# Mutating a nanobody against an Mss4-like protein

The target is an Mss4-like protein, or possibly a single domain of one.

Target sequence: MPIKSYSDLGGKWPTGIVRCPFDSCNTRIIALTPQLASTEVLLENAPSMAAQGKSFLQVNDVWDFDNVGVSRTAPDLEKSEAVGQLSKVERLLICGECDKGPIGFAGYVNAQDSDVKNLRYYLSCDTVKYDV

Starting nanobody, numbered sequentially along the chain: QVQLVESGGGLVQPGGSLRLSCAASGRDGSISNFDLLAWFRQAPGQGLEAVATIDNGNGNTYYADSVKGRFTISRDNSKNTLYLQMNSLRAEDTAVYYCAAHSIYNPNSKYWGQGTLVTVSS

This is the structural model for those sequences.
């Protein structure tokens, strides 16, 4: 059963599983649902991810992830400006199983916010793979 | 590595109270090491609903609108246990209740209990 790339989906969003793209890992990242697919957005000023591309899925609840790591510090982030709904990029996302990435990024809508529950997440469509 | 075991569920009449406990154990199973601790529930034929959450970093709590003012999440680090005090119970609170722990800054640190059933019925 072939794992598909974002380009292989051809602009259609089946249900299934978003998986880690990195060699020998293949862990589940998040369920691919119509709700998640409907969040797709183009973010021209997004930080660089492991794969090129500017299309992202929005995840607003960390509990929706099956396996994700969130960096505590992202010192190599080059942008201090708003990206999507975020006032700035605060964190990078990595695979929760193999620790490779970046597969996405996160931050706060309000720059003064620091509550973990209020983090908002973007997952790179082109970086992750799809088991559909 | 980490095990979460819920207890305290059972049959209760509307207006009654229950206190759920979630005992954590295992290597790295100290509840003080997680960033978020939560109770979820799943009613028959429904999806999982987050009921109550506590942020371990600052102690802030969050509740679903359906339980605000009736349920209280708390923790006792010395007993390594998360609690859910449920007061003024209603029929719609009938569900399997799960505790969960998540360390969002450390990969592979999301754990779920097996659940405890709460039935609210006259």
């Amino acid at each position: 059963m072939p794992i598909k790339s974002y380009s292989d989906l051809g602009g259609k969003w089946p249900t299934g599983i978003v998986r880690c793209p990195f060699d020998s890992c293949n862990t589940r990242i998040i369920a691919l649902t119509p709700q998640l697919a409907s969040t797709e957005v183009l973010l021209e000023n997004a930080p660089s991810m492991a794969a090129q591309g500017k299309s992202f899925l929005q995840v607003n609840d960390v509990w929706d992830f099956d396996n994700v790591g969130v960096s505590r510090t992202a010192p190599d982030l080059e942008k201090s400006e708003a990206v999507g709904q975020l006032s700035k990029v605060e964190r990078l996302l990595i695979c929760g199983e193999c620790d490779k990435g970046p597969i996405g990024f996160a931050g706060y809508v309000n720059a003064q916010d620091s509550d973990v529950k209020n983090l908002r997440y973007y997952l790179s469509c082109d970086t992750v793979k799809y088991d559909v | 590595q980490v095990q979460l075991v819920e207890s305290g569920g059972g049959l209760v009449q509307p207006g009654g109270s229950l206190r759920l406990s979630c005992a954590a154990s295992g290597r790295d199973g100290s509840i003080s090491n997680f960033d978020l601790l939560a109770w979820f529930r799943q009613a028959p034929g429904q999806g999982l609903e987050a009921v109550a959450t506590i942020d371990n970093g600052n102690g802030n709590t969050y509740y679903a609108d359906s339980v605000k003012g009736r349920f209280t999440i708390s923790r006792d680090n010395s007993k390594n246990t998360l609690y859910l005090q449920m007061n003024s119970l209603r029929a719609e609170d009938t569900a399997v209740y799960y505790c969960a722990a998540h360390s969002i800054y450390n990969p592979n640190s999301k754990y779920w209990g097996q659940g405890t059933l709460v039935t609210v019925s006259s």

Plausible as they may seem, the structures and binding effects described here are computed predictions, not measurements.

## CDR2 and CDR1

What happens when D55G removes a side chain from the binder's CDR2?

Predicted affinity decreases, so the starting nanobody remains the parent sequence. Binder Asp55 hydrogen-bonds to the backbone of target Val116, despite lying near the like-charged target Asp115. The glycine variant has no reliable modelled pose, but losing that bond may cost more than relieving the repulsion gains.

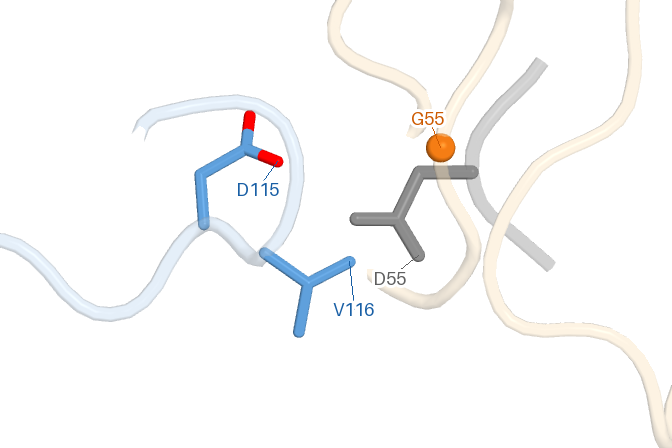
D55G beside target Asp115 and Val116, with the old side chain in gray, the new residue in orange and target residues in blue. In every panel, a dashed line is a polar contact in that particular model; the text follows the consensus of the predictions, so the two can differ.

How does a longer acid, D55E, fare at the same position?

This mutation also decreases predicted affinity and is dropped. Glutamate keeps the charge but adds a methylene group, which could spoil the fit against the target's Val116 backbone. The modelled complex is too uncertain to confirm this.

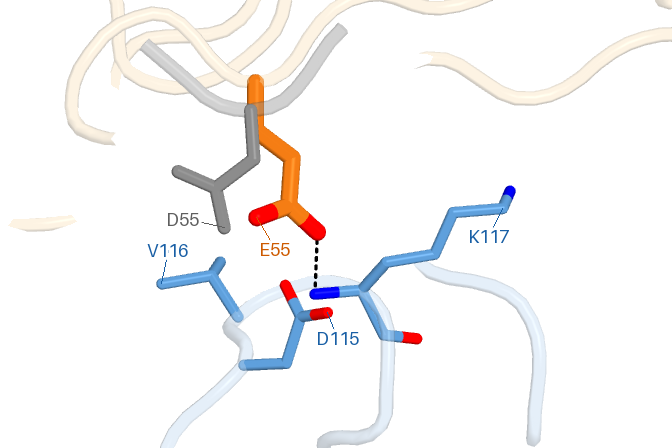
D55E with target Asp115, Val116 and Lys117.

What does A38F do in the binder's CDR1?

It decreases predicted affinity, and the parent sequence stands. The methyl group of binder Ala38 rests against target Trp63. The variant cannot be placed with confidence, perhaps because a phenyl ring crowds the space that the tryptophan occupies.

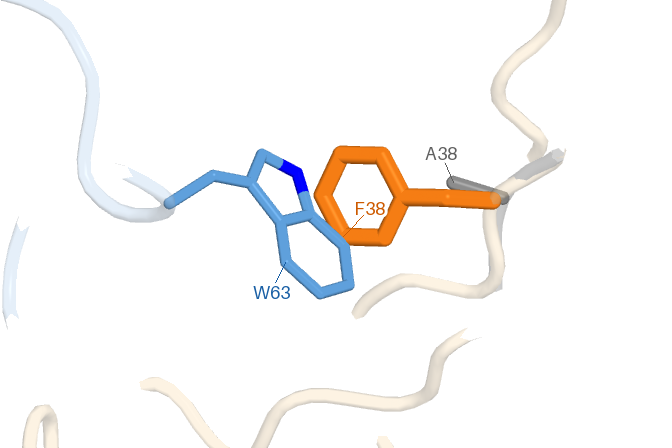
A38F laid onto the parent's pose, with target Trp63.

## The base of CDR3 and the target's Asp115 region

What follows from H102R, which puts arginine into the binder's CDR3?

Predicted affinity increases, and this variant becomes the parent sequence. Binder His102 lies against target Val62 and Trp63. Arginine keeps that packing and adds hydrogen bonds to the backbone of target Val62 and Phe65, while binder Lys110 gains a salt bridge to target Asp66. Either the new polar contacts or the fit of a more flexible side chain could contribute.

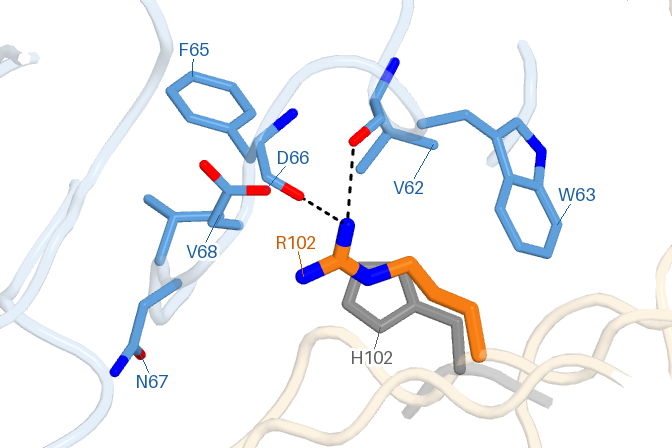
H102R with target Val62, Trp63 and Phe65 through Val68.

How does the binder respond to N60D in CDR2?

Its predicted affinity decreases sharply, so asparagine stays. Binder Asn60 hydrogen-bonds to target Asp115. The variant yields no dependable pose, but the chemistry suggests a cause: an amide that can donate a hydrogen bond becomes a carboxylate facing another negative charge.

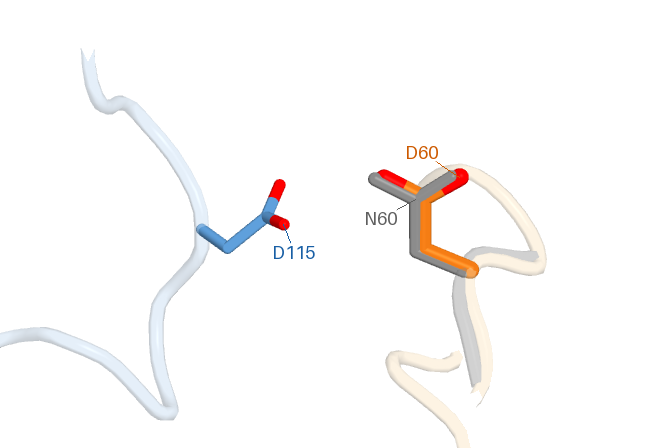
N60D superimposed on the parent's pose, beside target Asp115.

What if A100M and K110W enter CDR3 together?

The result is a large decrease in predicted affinity, and neither mutation is kept. Binder Ala100 and Lys110 both touch target Trp63, and the lysine also bonds to the target backbone at Trp63 and Phe65 and pairs with Asp66. Methionine may crowd the site, and tryptophan cannot form the salt bridge. With both changed at once and no trustworthy pose, the blame cannot be divided.

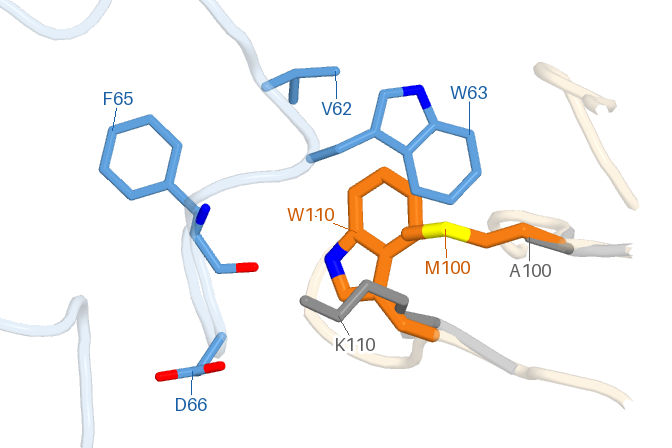
A100M and K110W laid onto the parent's pose, with target Val62, Trp63, Phe65 and Asp66.

What does D55E do now that the binder carries Arg102?

Predicted affinity decreases again, this time steeply, and Asp55 is retained. The variant's placement is once more uncertain. In both backgrounds, the shorter acid seems better suited to bonding with the target's Val116 backbone.

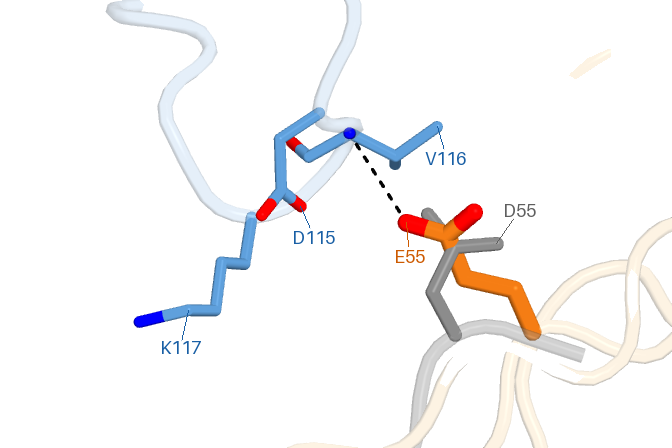
D55E in the Arg102 binder, near target Asp115, Val116 and Lys117.

What comes of trading a CDR2 ring for an amide with Y62Q?

A decrease in predicted affinity leaves the parent sequence as it is. Binder Tyr62 hydrogen-bonds to target Asp115 and packs against both Asp115 and Lys117, whereas glutamine keeps only the Lys117 contact. Binder Thr53 also loses its contact with Lys117, and binder Asn58 its bond to Asp115, suggesting that the tyrosine helps organize its neighbors.

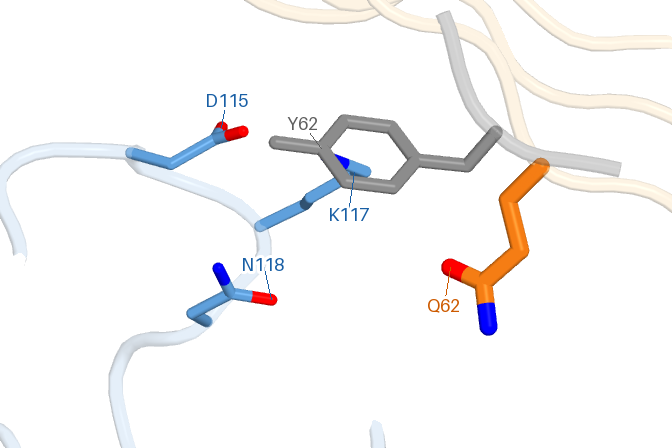
Y62Q with target Asp115, Lys117 and Asn118.

How does a hydrophobic side chain compare with arginine in R102I?

Predicted affinity is essentially unchanged, and the parent sequence keeps Arg102. Isoleucine still packs against target Val62 and Trp63, but the backbone hydrogen bonds disappear, as does the salt bridge from binder Lys110 to target Asp66. Those polar contacts therefore look dispensable, and the quality of packing may be what separates both residues from histidine.

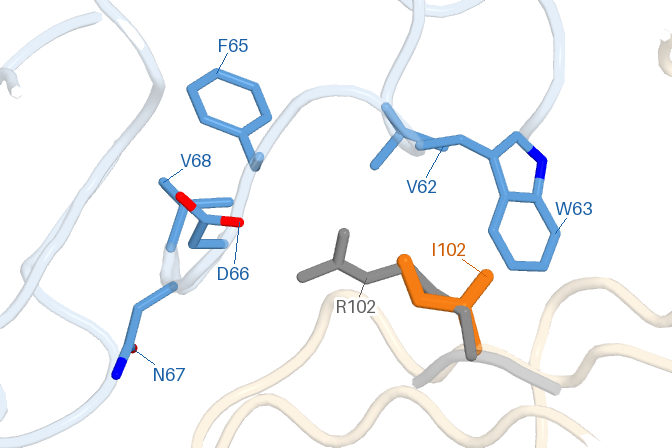
R102I with target Val62, Trp63 and Phe65 through Val68.

## Polar side chains in CDR2 and CDR3

What is the effect of pairing N58S in CDR2 with N106E in CDR3?

Predicted affinity increases greatly, and both mutations join the parent sequence. Binder Ser58 preserves the hydrogen bond that asparagine makes to target Asp115. Binder Glu106 gives up asparagine's bond to target Asp99 and only grazes target Arg72.

The gains appear elsewhere: binder Asp55 bonds to the backbone of target Lys117, binder Tyr62 bonds to target Asn118, and binder Tyr105 reaches target Val116. The loops may be settling more closely against the target, though this variant alone cannot show which mutation is responsible.

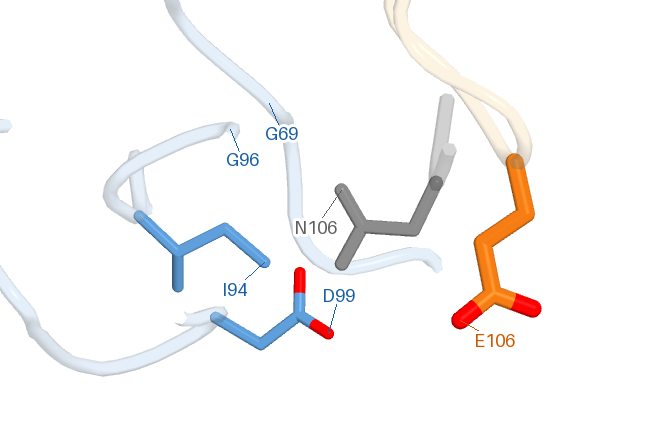
N106E with target Gly69, Ile94, Gly96 and Asp99.

What happens when D55N neutralizes the CDR2 acid?

Predicted affinity decreases markedly, and the mutation is discarded. In this parent sequence, binder Asp55 touches target Asp115 and bonds to the backbone of target Val116 and Lys117. Asparagine is similar in size and removes the charge repulsion, yet gives no reliable pose. Together with the glycine and glutamate variants, this suggests that the site favors a carboxylate at just this reach, probably to accept backbone hydrogen bonds.

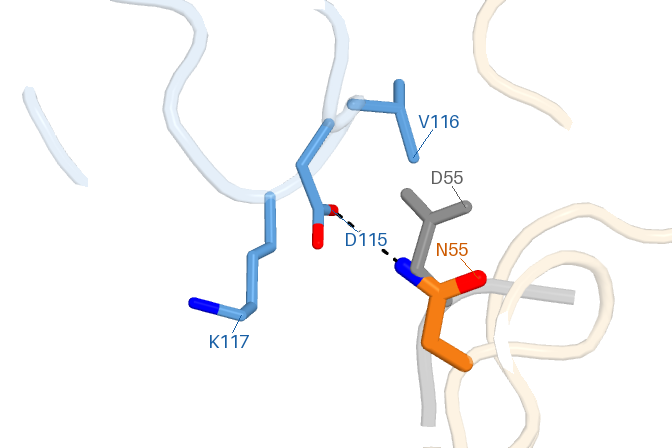
D55N beside target Asp115, Val116 and Lys117.

Where do R102H and E106N, which restore the starting CDR3, leave the binder?

They decrease its predicted affinity and are not carried forward. Binder His102 packs against target Val62 and Trp63 without arginine's backbone bonds, and binder Asn106 merely brushes target Val70 and Ile94. The binder also loses Ile104's backbone bond to target Val70, Asn108's contact with target Gly96 and Lys110's salt bridge. The earlier H102R result makes histidine a likely contributor, while the role of position 106 stays unresolved.

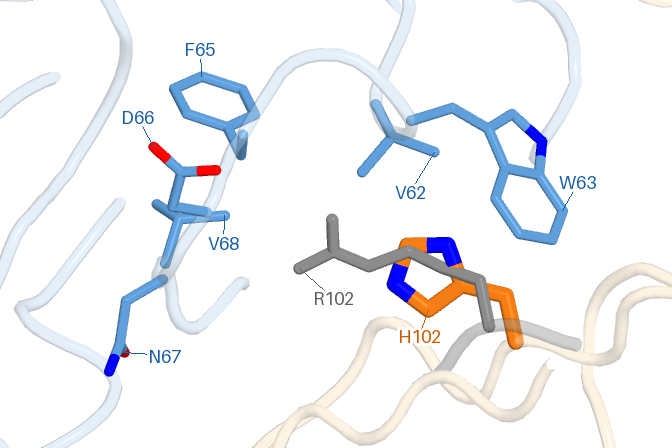
R102H with target Val62, Trp63 and Phe65 through Val68.

## The binder's tyrosines and their neighbors

What does removing a CDR3 hydroxyl with Y105F do?

Predicted affinity holds about level, so tyrosine stays. Binder Tyr105 lies against target Val70, Arg72 and Val116. Phenylalanine keeps these contacts and adds target Ser71 and Arg91, while binder Asn108 loses touch with target Gly96. The aromatic ring appears to be enough here without the hydroxyl.

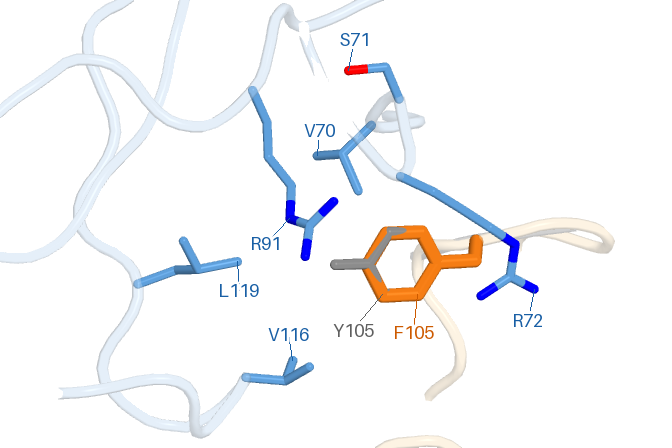
Y105F with target Val70, Ser71, Arg72, Arg91, Val116 and Leu119.

How does Y62D, an acid in place of the CDR2 tyrosine, turn out?

It brings a large decrease in predicted affinity and is set aside. Binder Asp62 still touches target Lys117 but lacks tyrosine's hydrogen bonds to target Asp115 and Asn118, and binder Asp35 loses contact with target Val116. Like glutamine, aspartate probably lacks the ring's reach and surface, and its charge near Asp115 may add a further penalty.

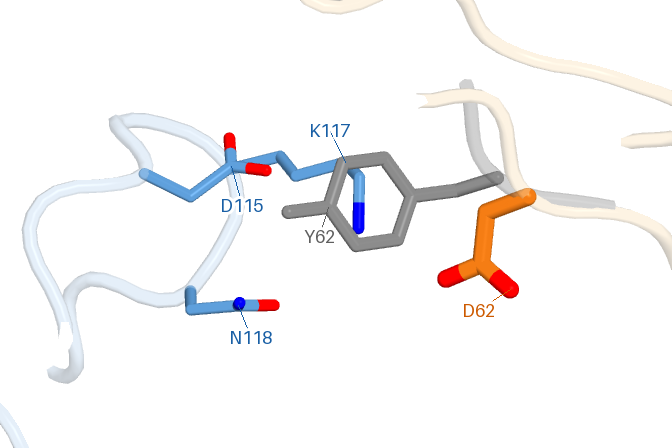
Y62D with target Asp115, Lys117 and Asn118.

What results when P107G swaps a rigid CDR3 residue for a flexible one?

Predicted affinity increases, making this variant the parent sequence. Neither proline nor glycine holds a steady contact with the target here, so the effect is probably indirect. Binder Ile104 gains packing against target Tyr121, binder Tyr105 against target Arg91 and binder Asn108 against target Val68, although binder Asp55 loses its bond to the target's Lys117 backbone. Glycine may permit a loop shape that proline's ring prevents.

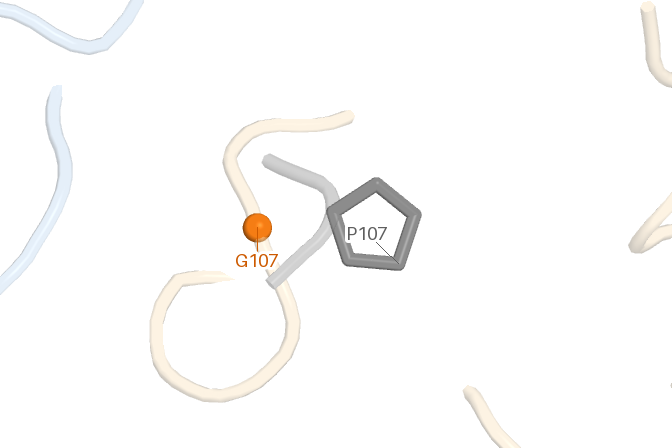
P107G, with no target residue near enough to be drawn.

What does S58N, a return to asparagine in CDR2, do on its own?

Predicted affinity decreases, and Ser58 is kept. Both side chains hydrogen-bond to target Asp115, so that contact does not explain the difference. With asparagine, however, binder Tyr62 loses its bond to target Asn118. The smaller serine may leave room for that bond, and it probably accounts for some of the earlier gain from N58S with N106E.

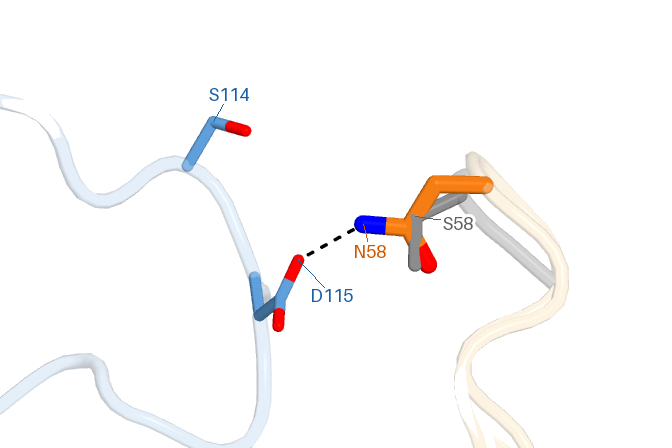
S58N beside target Ser114 and Asp115.

## The whole interface

The best design carries N58S, H102R, N106E and P107G. Its predicted affinity is far higher than the starting nanobody's, and its interface is modelled with confidence.

Final sequence: QVQLVESGGGLVQPGGSLRLSCAASGRDGSISNFDLLAWFRQAPGQGLEAVATIDNGSGNTYYADSVKGRFTISRDNSKNTLYLQMNSLRAEDTAVYYCAARSIYEGNSKYWGQGTLVTVSS

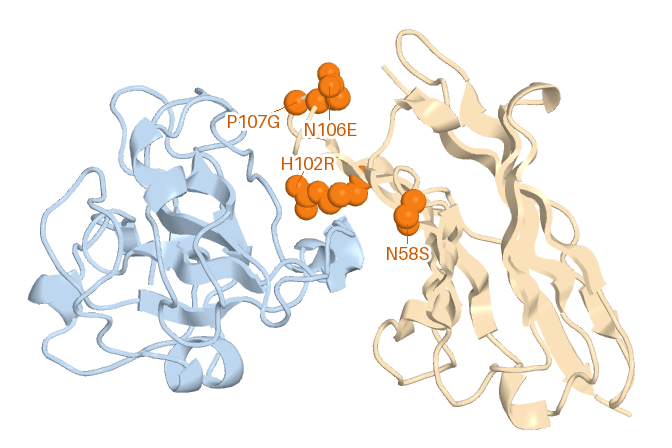
The final complex, with the target in pale blue, the binder in pale orange and the side chains that differ from the start as orange spheres.

Around target Trp63, the predictions favor a cradle of binder Leu36, Ala38, Phe40, Ala100, Arg102 and Lys110. Position 102 does better with arginine or isoleucine than with histidine. Further along CDR3, Ile104 and an aromatic ring at 105 cover target Val70 and Val116, apparently helped by glycine at 107. The separate value of Glu106 is unknown.

Along target Asp115 to Asn118, the predictions favor precise polar partners in CDR2: aspartate at 55 for the target backbone, a small serine at 58 and a neutral asparagine at 60 for Asp115, and tyrosine at 62 to bridge Asp115 and Asn118. They argue against replacing Asp55 even with its closest relatives, placing acids at 60 or 62, and adding bulk beside target Trp63, whether through A38F or through A100M combined with K110W.